User: The target is a Ner winged helix-turn-helix DNA-binding domain-containing protein from Alphaproteobacteria: MHMGMNSQKTLPTEPHERAVWVLGQLRLRGESYASISRKAGKSRFAARQAMYQPSAELERALADALEMPVHQLFPERFDGKGRRIHQERGAAA

The starting antibody Fv, numbered sequentially along its heavy chain (HC) and light chain (LC), is: VH: EVKLQESGPSLVKPSQTLSLTCSVTGDSIKSDYWSWIRQFPGNRLEYMGFVGYEGNTYYNPSLKSRISITRDTSKNQYYLDLNSVTTEDTAVYYCANGDMDYWGQGTTVTVSS VL: DIELTQSPATLSVTPGNSVSISCRASQSLEDSPDDQDLFWYQQKSHESPRLLIKYASTLESGIPSRFSGSGSGTDFTLSINSVETEDLAVYFCQQAFSGLATFGGGTKLEIK

All structures and outcomes here reflect a computed view of the interface, not laboratory measurements.

What does LC p.Ala96Phe do?

Reply: The alanine rests against target Phe45. Predicted binding is far stronger with phenylalanine, and this mutant becomes the template. LC Phe96 keeps that contact and adds a backbone hydrogen bond to target Arg48. The ring probably covers the target's aromatic side chain more fully.

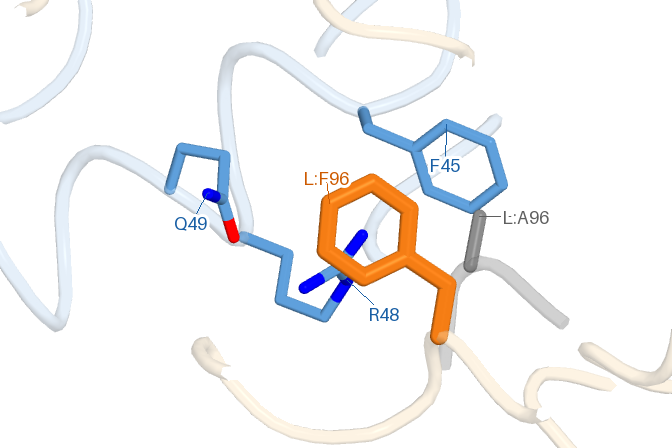
LC p.Ala96Phe, old side chain gray and new orange, with target Phe45, Arg48 and Gln49 in blue. These views use one predicted model apiece and draw its polar contacts as dashes; the text follows the consensus of the predictions, so the two can differ.

User: What about LC p.Asp35Glu with LC p.Ser98Gln?

Reply: LC Asp35 forms a salt bridge with target Arg44, and LC Ser98 a backbone hydrogen bond with target Arg48. The modelled interaction gets weaker, so the template stays. The glutamate reaches target Ser32 and Arg38 instead, and the glutamine meets target His16. LC Asp37 also loses its bridge to target Arg44, so leaving that charge without these partners may be the cost.

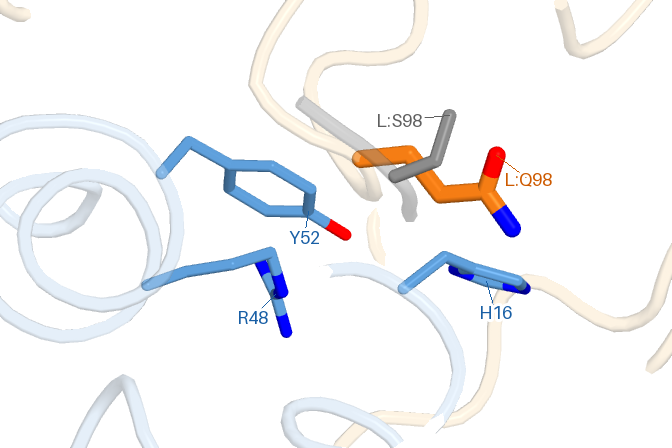
LC p.Ser98Gln near target His16, Arg48 and Tyr52.

User: And LC p.Ser98Gln with LC p.Asp37Ser?

Reply: LC Asp37 pairs with target Arg44 and touches Phe45, while LC Ser98 bonds to target Arg48. This mutant is superior by the score and becomes the template. The new serine only grazes target Phe45, the glutamine touches target His16, and HC Asp99 engages target Ser43 and Arg44. Since the previous mutant shares the glutamine, the difference probably lies at LC positions 35 and 37.

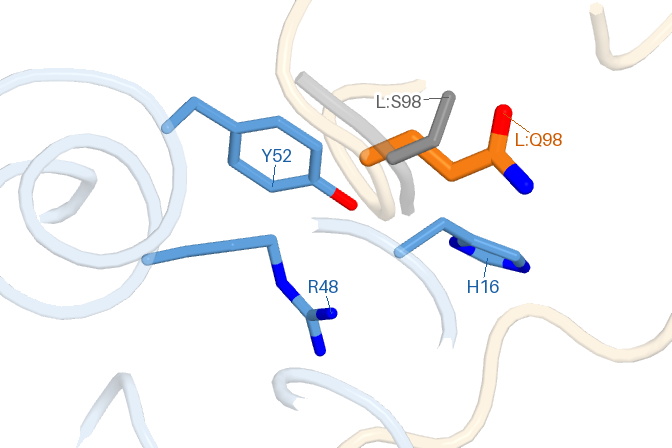
LC p.Ser98Gln with target His16, Arg48 and Tyr52.

User: How do LC p.Ser32Asp and LC p.Ala101Trp fare?

Reply: The serine brushes target Arg27 and Ser32, and the alanine has no consistent contact. Predicted binding is much weaker. The aspartate pairs with target Arg27 and the tryptophan meets target Phe45, but the antibody shifts, losing HC contacts with target Tyr52, Gln53 and Arg84. The added bulk may force that shift.

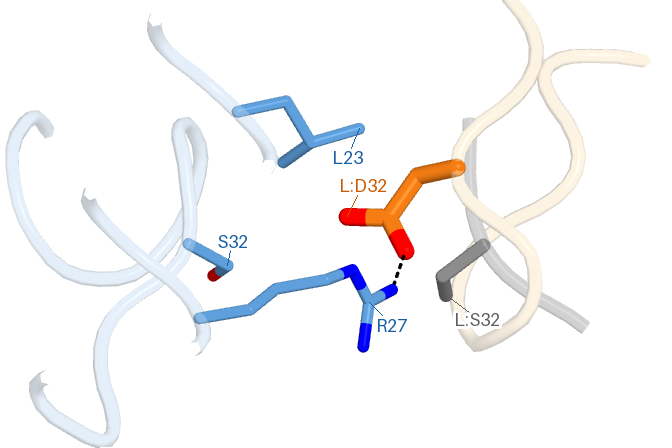
LC p.Ser32Asp near target Leu23, Arg27 and Ser32, with the old binder laid onto the new pose.

User: What happens with HC p.Asp32Asn and LC p.Glu30Ile?

Reply: HC Asp32 hydrogen-bonds to target Ser43, and LC Glu30 has a backbone bond to target Arg27. The mutant is far inferior by the score and has no reliable placement. Both mutations remove negative charge, which may matter against this arginine-rich surface.

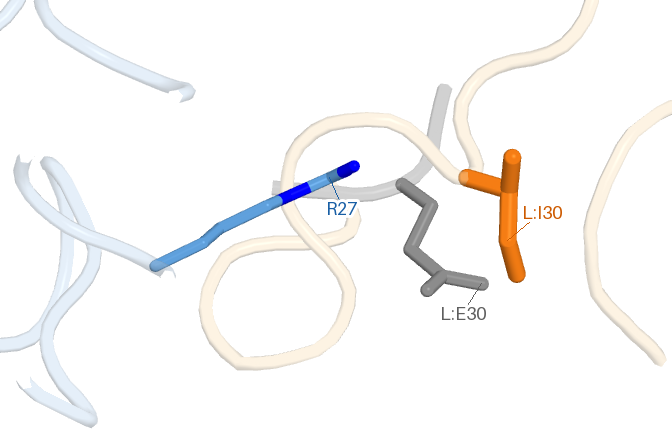
LC p.Glu30Ile near target Arg27, overlaid on the template's pose.

User: What about HC p.Tyr53Phe with LC p.Asp31Glu?

Reply: The tyrosine lies against target Lys42, Ala46 and Leu58. The aspartate pairs with target Arg48 and bonds to the backbone of target Tyr33 and Ala34. The modelled interaction gets stronger, and both mutations join the template. Those contacts persist, and the glutamate also reaches target Leu23. Its extra length may fit better, though removing the tyrosine's hydroxyl could also contribute.

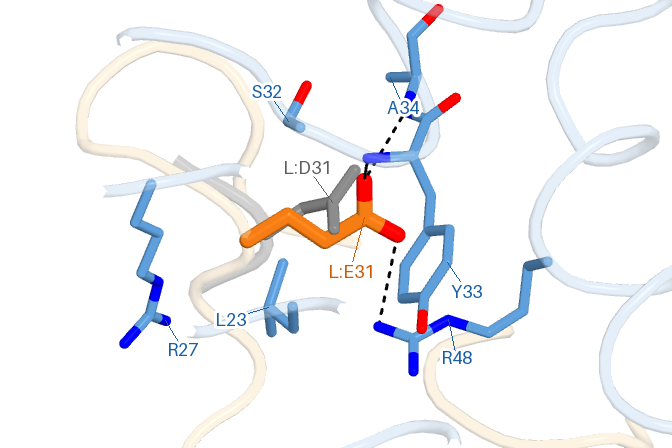
LC p.Asp31Glu among target Leu23, Arg27, Tyr33, Ala34 and Arg48.

User: And HC p.Asp32Gly with HC p.Asp99Phe?

Reply: HC Asp32 bonds to target Ser43, while HC Asp99 holds target Arg44 through hydrogen bonds and a salt bridge. Predicted binding is far weaker, and no dependable complex emerges. Neither replacement offers those polar side-chain interactions, a plausible cause.

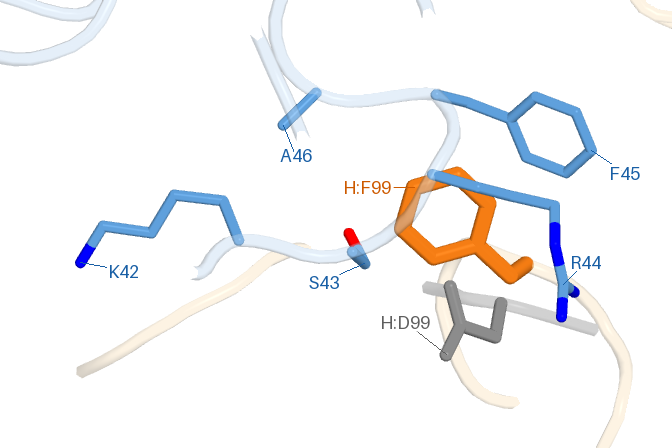
HC p.Asp99Phe near target Ser43, Arg44 and Phe45, overlaid on the template's pose.

User: What do LC p.Glu31Pro and LC p.Phe96Val do?

Reply: The glutamate links target Arg27, Tyr33, Ala34 and Arg48, and the phenylalanine touches target Phe45 and Gln49. By the score this mutant is greatly inferior, and its placement is uncertain. Proline removes a charge and restricts the loop, while valine offers less surface, so either could be responsible.

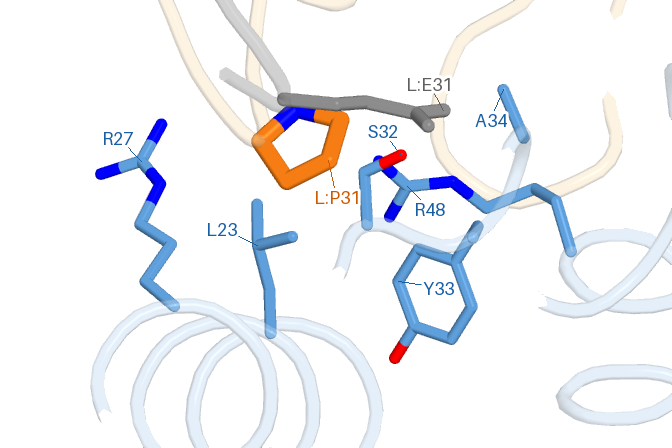
LC p.Glu31Pro near target Tyr33, Ala34 and Arg48, overlaid on the template's pose.

User: How about HC p.Tyr33Ile with HC p.Met100Val?

Reply: The tyrosine contacts target Ala46 and Gln49, and the methionine target Phe45. Predicted binding is essentially unchanged, so the template stays. The smaller replacements keep the same partners, suggesting that neither original side chain is essential.

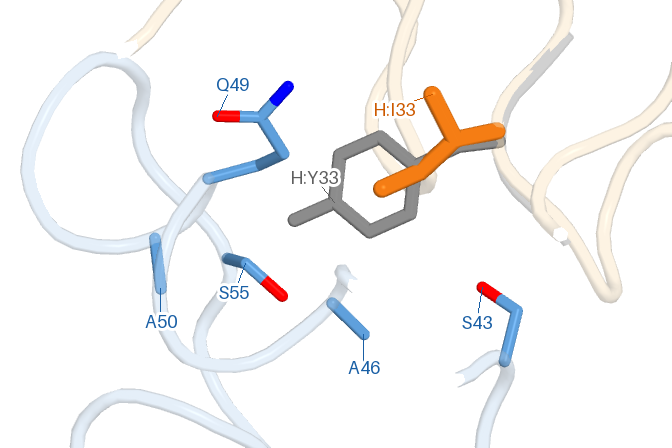
HC p.Tyr33Ile beside target Ala46 and Gln49.

User: And HC p.Tyr33Leu with HC p.Thr57Ala?

Reply: The tyrosine again touches target Ala46 and Gln49, and the threonine makes a backbone bond to target Gln53. Predicted binding is stronger, making this the template. Leucine retains target Gln49, alanine keeps the backbone bond, and other contacts form with target Gln49, Pro54 and Ser55. Smaller side chains may let the loops settle, but neither mutation can be credited alone.

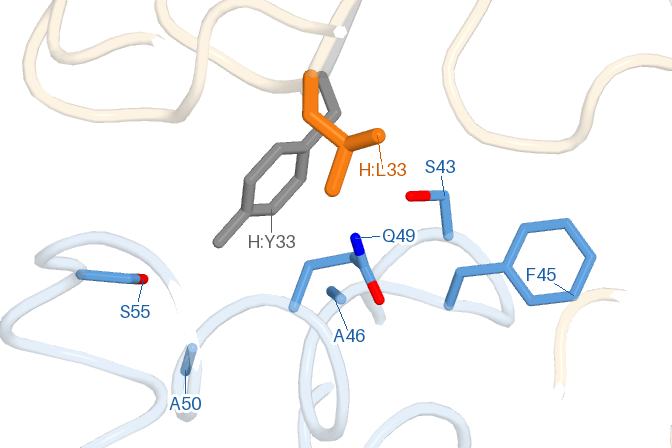
HC p.Tyr33Leu beside target Ala46, Gln49 and Ser55.

User: What comes of HC p.Met100Tyr with LC p.Tyr55Glu?

Reply: The methionine now only skims target Phe45, and LC Tyr55 lies against target Ala34 and Arg44. The modelled interaction gets weaker. HC Tyr100 meets target Phe45 and LC Glu55 pairs with target Arg44, but HC Asn56 loses target Gln53. A new salt bridge may not repay the lost packing.

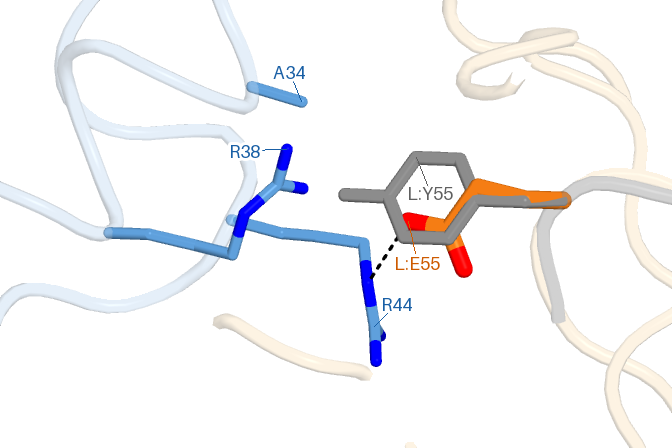
LC p.Tyr55Glu with target Ala34, Arg38 and Arg44.

User: What about HC p.Glu54Asn and LC p.Gln98Thr?

Reply: The glutamate touches target Pro54 and Ser55, bonds to the Ala56 backbone and pairs with Arg84. The glutamine makes only glancing contacts, including target His16. This mutant is inferior by the score. Asparagine keeps only target Pro54, while threonine rests on target His16. The shorter, neutral asparagine seems the likelier cause.

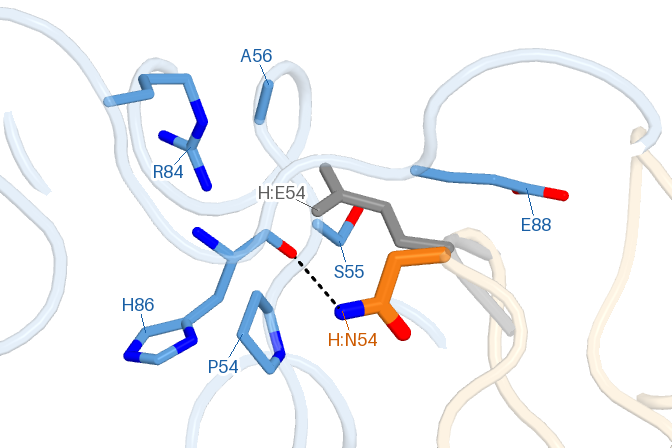
HC p.Glu54Asn near target Pro54, Ser55, Ala56 and Arg84.

User: And HC p.Asp99Pro with LC p.Phe96Ala?

Reply: The aspartate pairs with target Arg44, and the phenylalanine contacts target Phe45 and Gln49. Predicted binding is weaker. Proline keeps a backbone bond to target Arg44, whose salt bridge passes to HC Asp101, and alanine touches target Phe45 but not Gln49. Undoing the first mutation probably contributes.

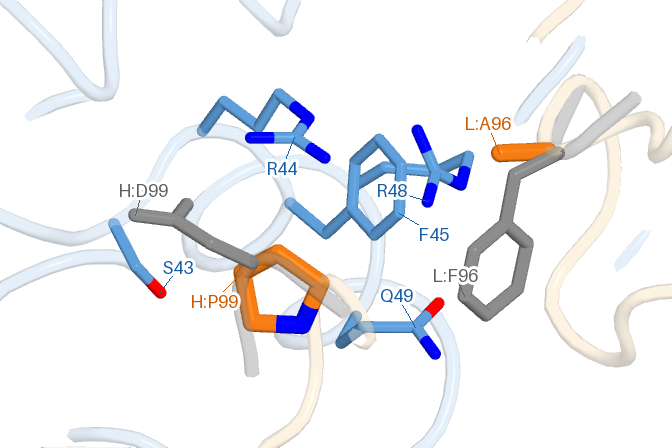
HC p.Asp99Pro and LC p.Phe96Ala with target Arg44, Phe45, Arg48 and Gln49.

User: How do HC p.Tyr58Met and HC p.Gly98Ala fare?

Reply: The tyrosine sits against target Tyr52 and Gln53, and the glycine grazes target Ser43 and Phe45. The modelled interaction gets much weaker. Both replacements keep those partners, though HC Phe53 loses target Lys42 and HC Asn56 loses target Gln53. The contacts do not explain so large a drop.

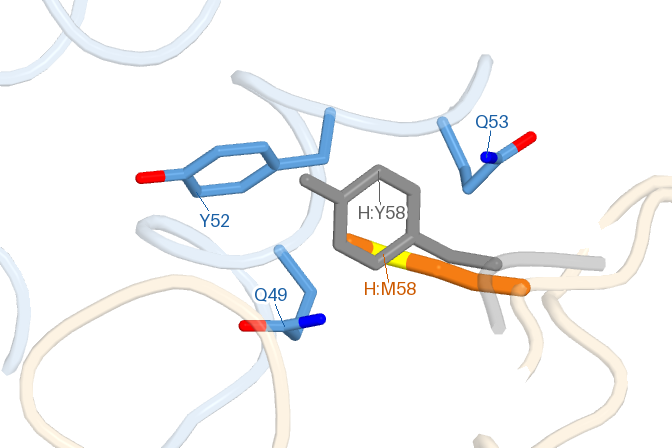
HC p.Tyr58Met beside target Gln49, Tyr52 and Gln53.

User: What does HC p.Leu33Ser do?

Reply: The leucine leans on target Gln49. The mutant is comparable by the score, and the template keeps leucine. Serine hydrogen-bonds to that glutamine, while LC Gly99 loses its bond to it. A polar contact apparently can stand in for packing here.

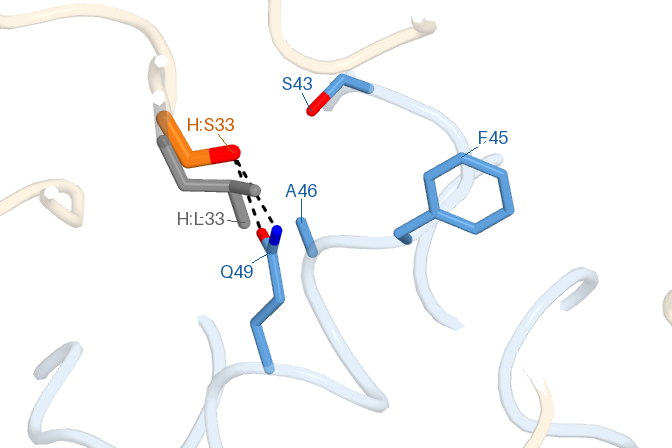
HC p.Leu33Ser near target Phe45, Ala46 and Gln49.

User: And HC p.Asp99Tyr with LC p.Phe96Met?

Reply: The aspartate engages target Ser43 and Arg44, and the phenylalanine target Phe45 and Gln49. Predicted binding is far weaker, with no trustworthy arrangement to inspect. Changing the partners of neighboring target residues together may disrupt the whole patch.

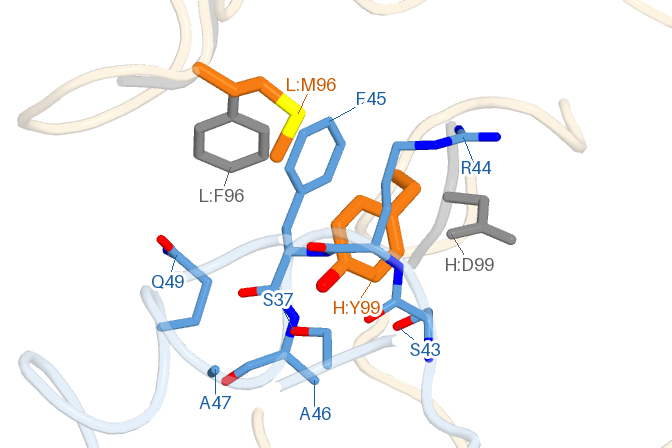
HC p.Asp99Tyr and LC p.Phe96Met near target Arg44, Phe45 and Gln49, overlaid on the template's pose.

User: Which design is best overall?

Reply: The current template, whose predicted binding is far stronger than the starting antibody's. It carries HC p.Tyr33Leu, p.Tyr53Phe and p.Thr57Ala, with LC p.Asp31Glu, p.Asp37Ser, p.Ala96Phe and p.Ser98Gln.

Its sequence is: VH: EVKLQESGPSLVKPSQTLSLTCSVTGDSIKSDLWSWIRQFPGNRLEYMGFVGFEGNAYYNPSLKSRISITRDTSKNQYYLDLNSVTTEDTAVYYCANGDMDYWGQGTTVTVSS VL: DIELTQSPATLSVTPGNSVSISCRASQSLEESPDDQSLFWYQQKSHESPRLLIKYASTLESGIPSRFSGSGSGTDFTLSINSVETEDLAVYFCQQFFQGLATFGGGTKLEIK

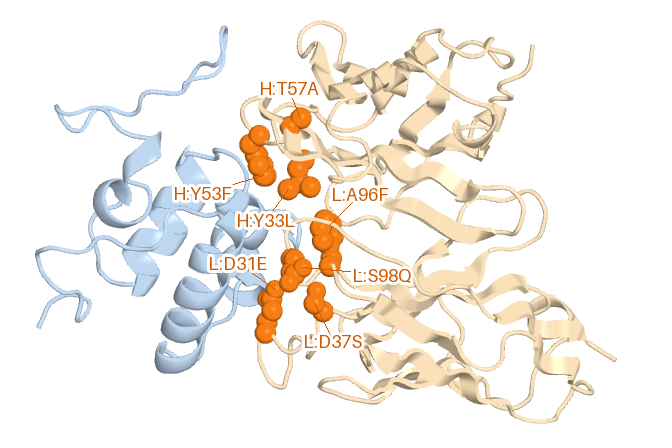
The final complex, target pale blue and binder pale orange, with side chains that differ from the start as orange spheres.

User: What does this target want from a binder?

Reply: The predictions favor phenylalanine at LC position 96 against target Phe45, the only gain traced to a single mutation. They also favor acidic side chains facing the target's arginines: LC Glu31 for Arg48, LC Asp35 for Arg38, HC Asp99 for Arg44 and HC Glu54 for Arg84. HC Asp32 supplies a hydrogen bond to target Ser43, and the rings of HC Phe53, HC Tyr58 and LC Tyr55 provide packing. HC position 33 accepts either a hydrophobic or a small polar residue.

The predictions argue against removing those acids, replacing the rings with nonaromatic residues, or adding bulk at LC position 101 or HC position 98, although these warnings come from paired mutations. A new salt bridge is no assurance of stronger predicted binding when existing contacts are lost.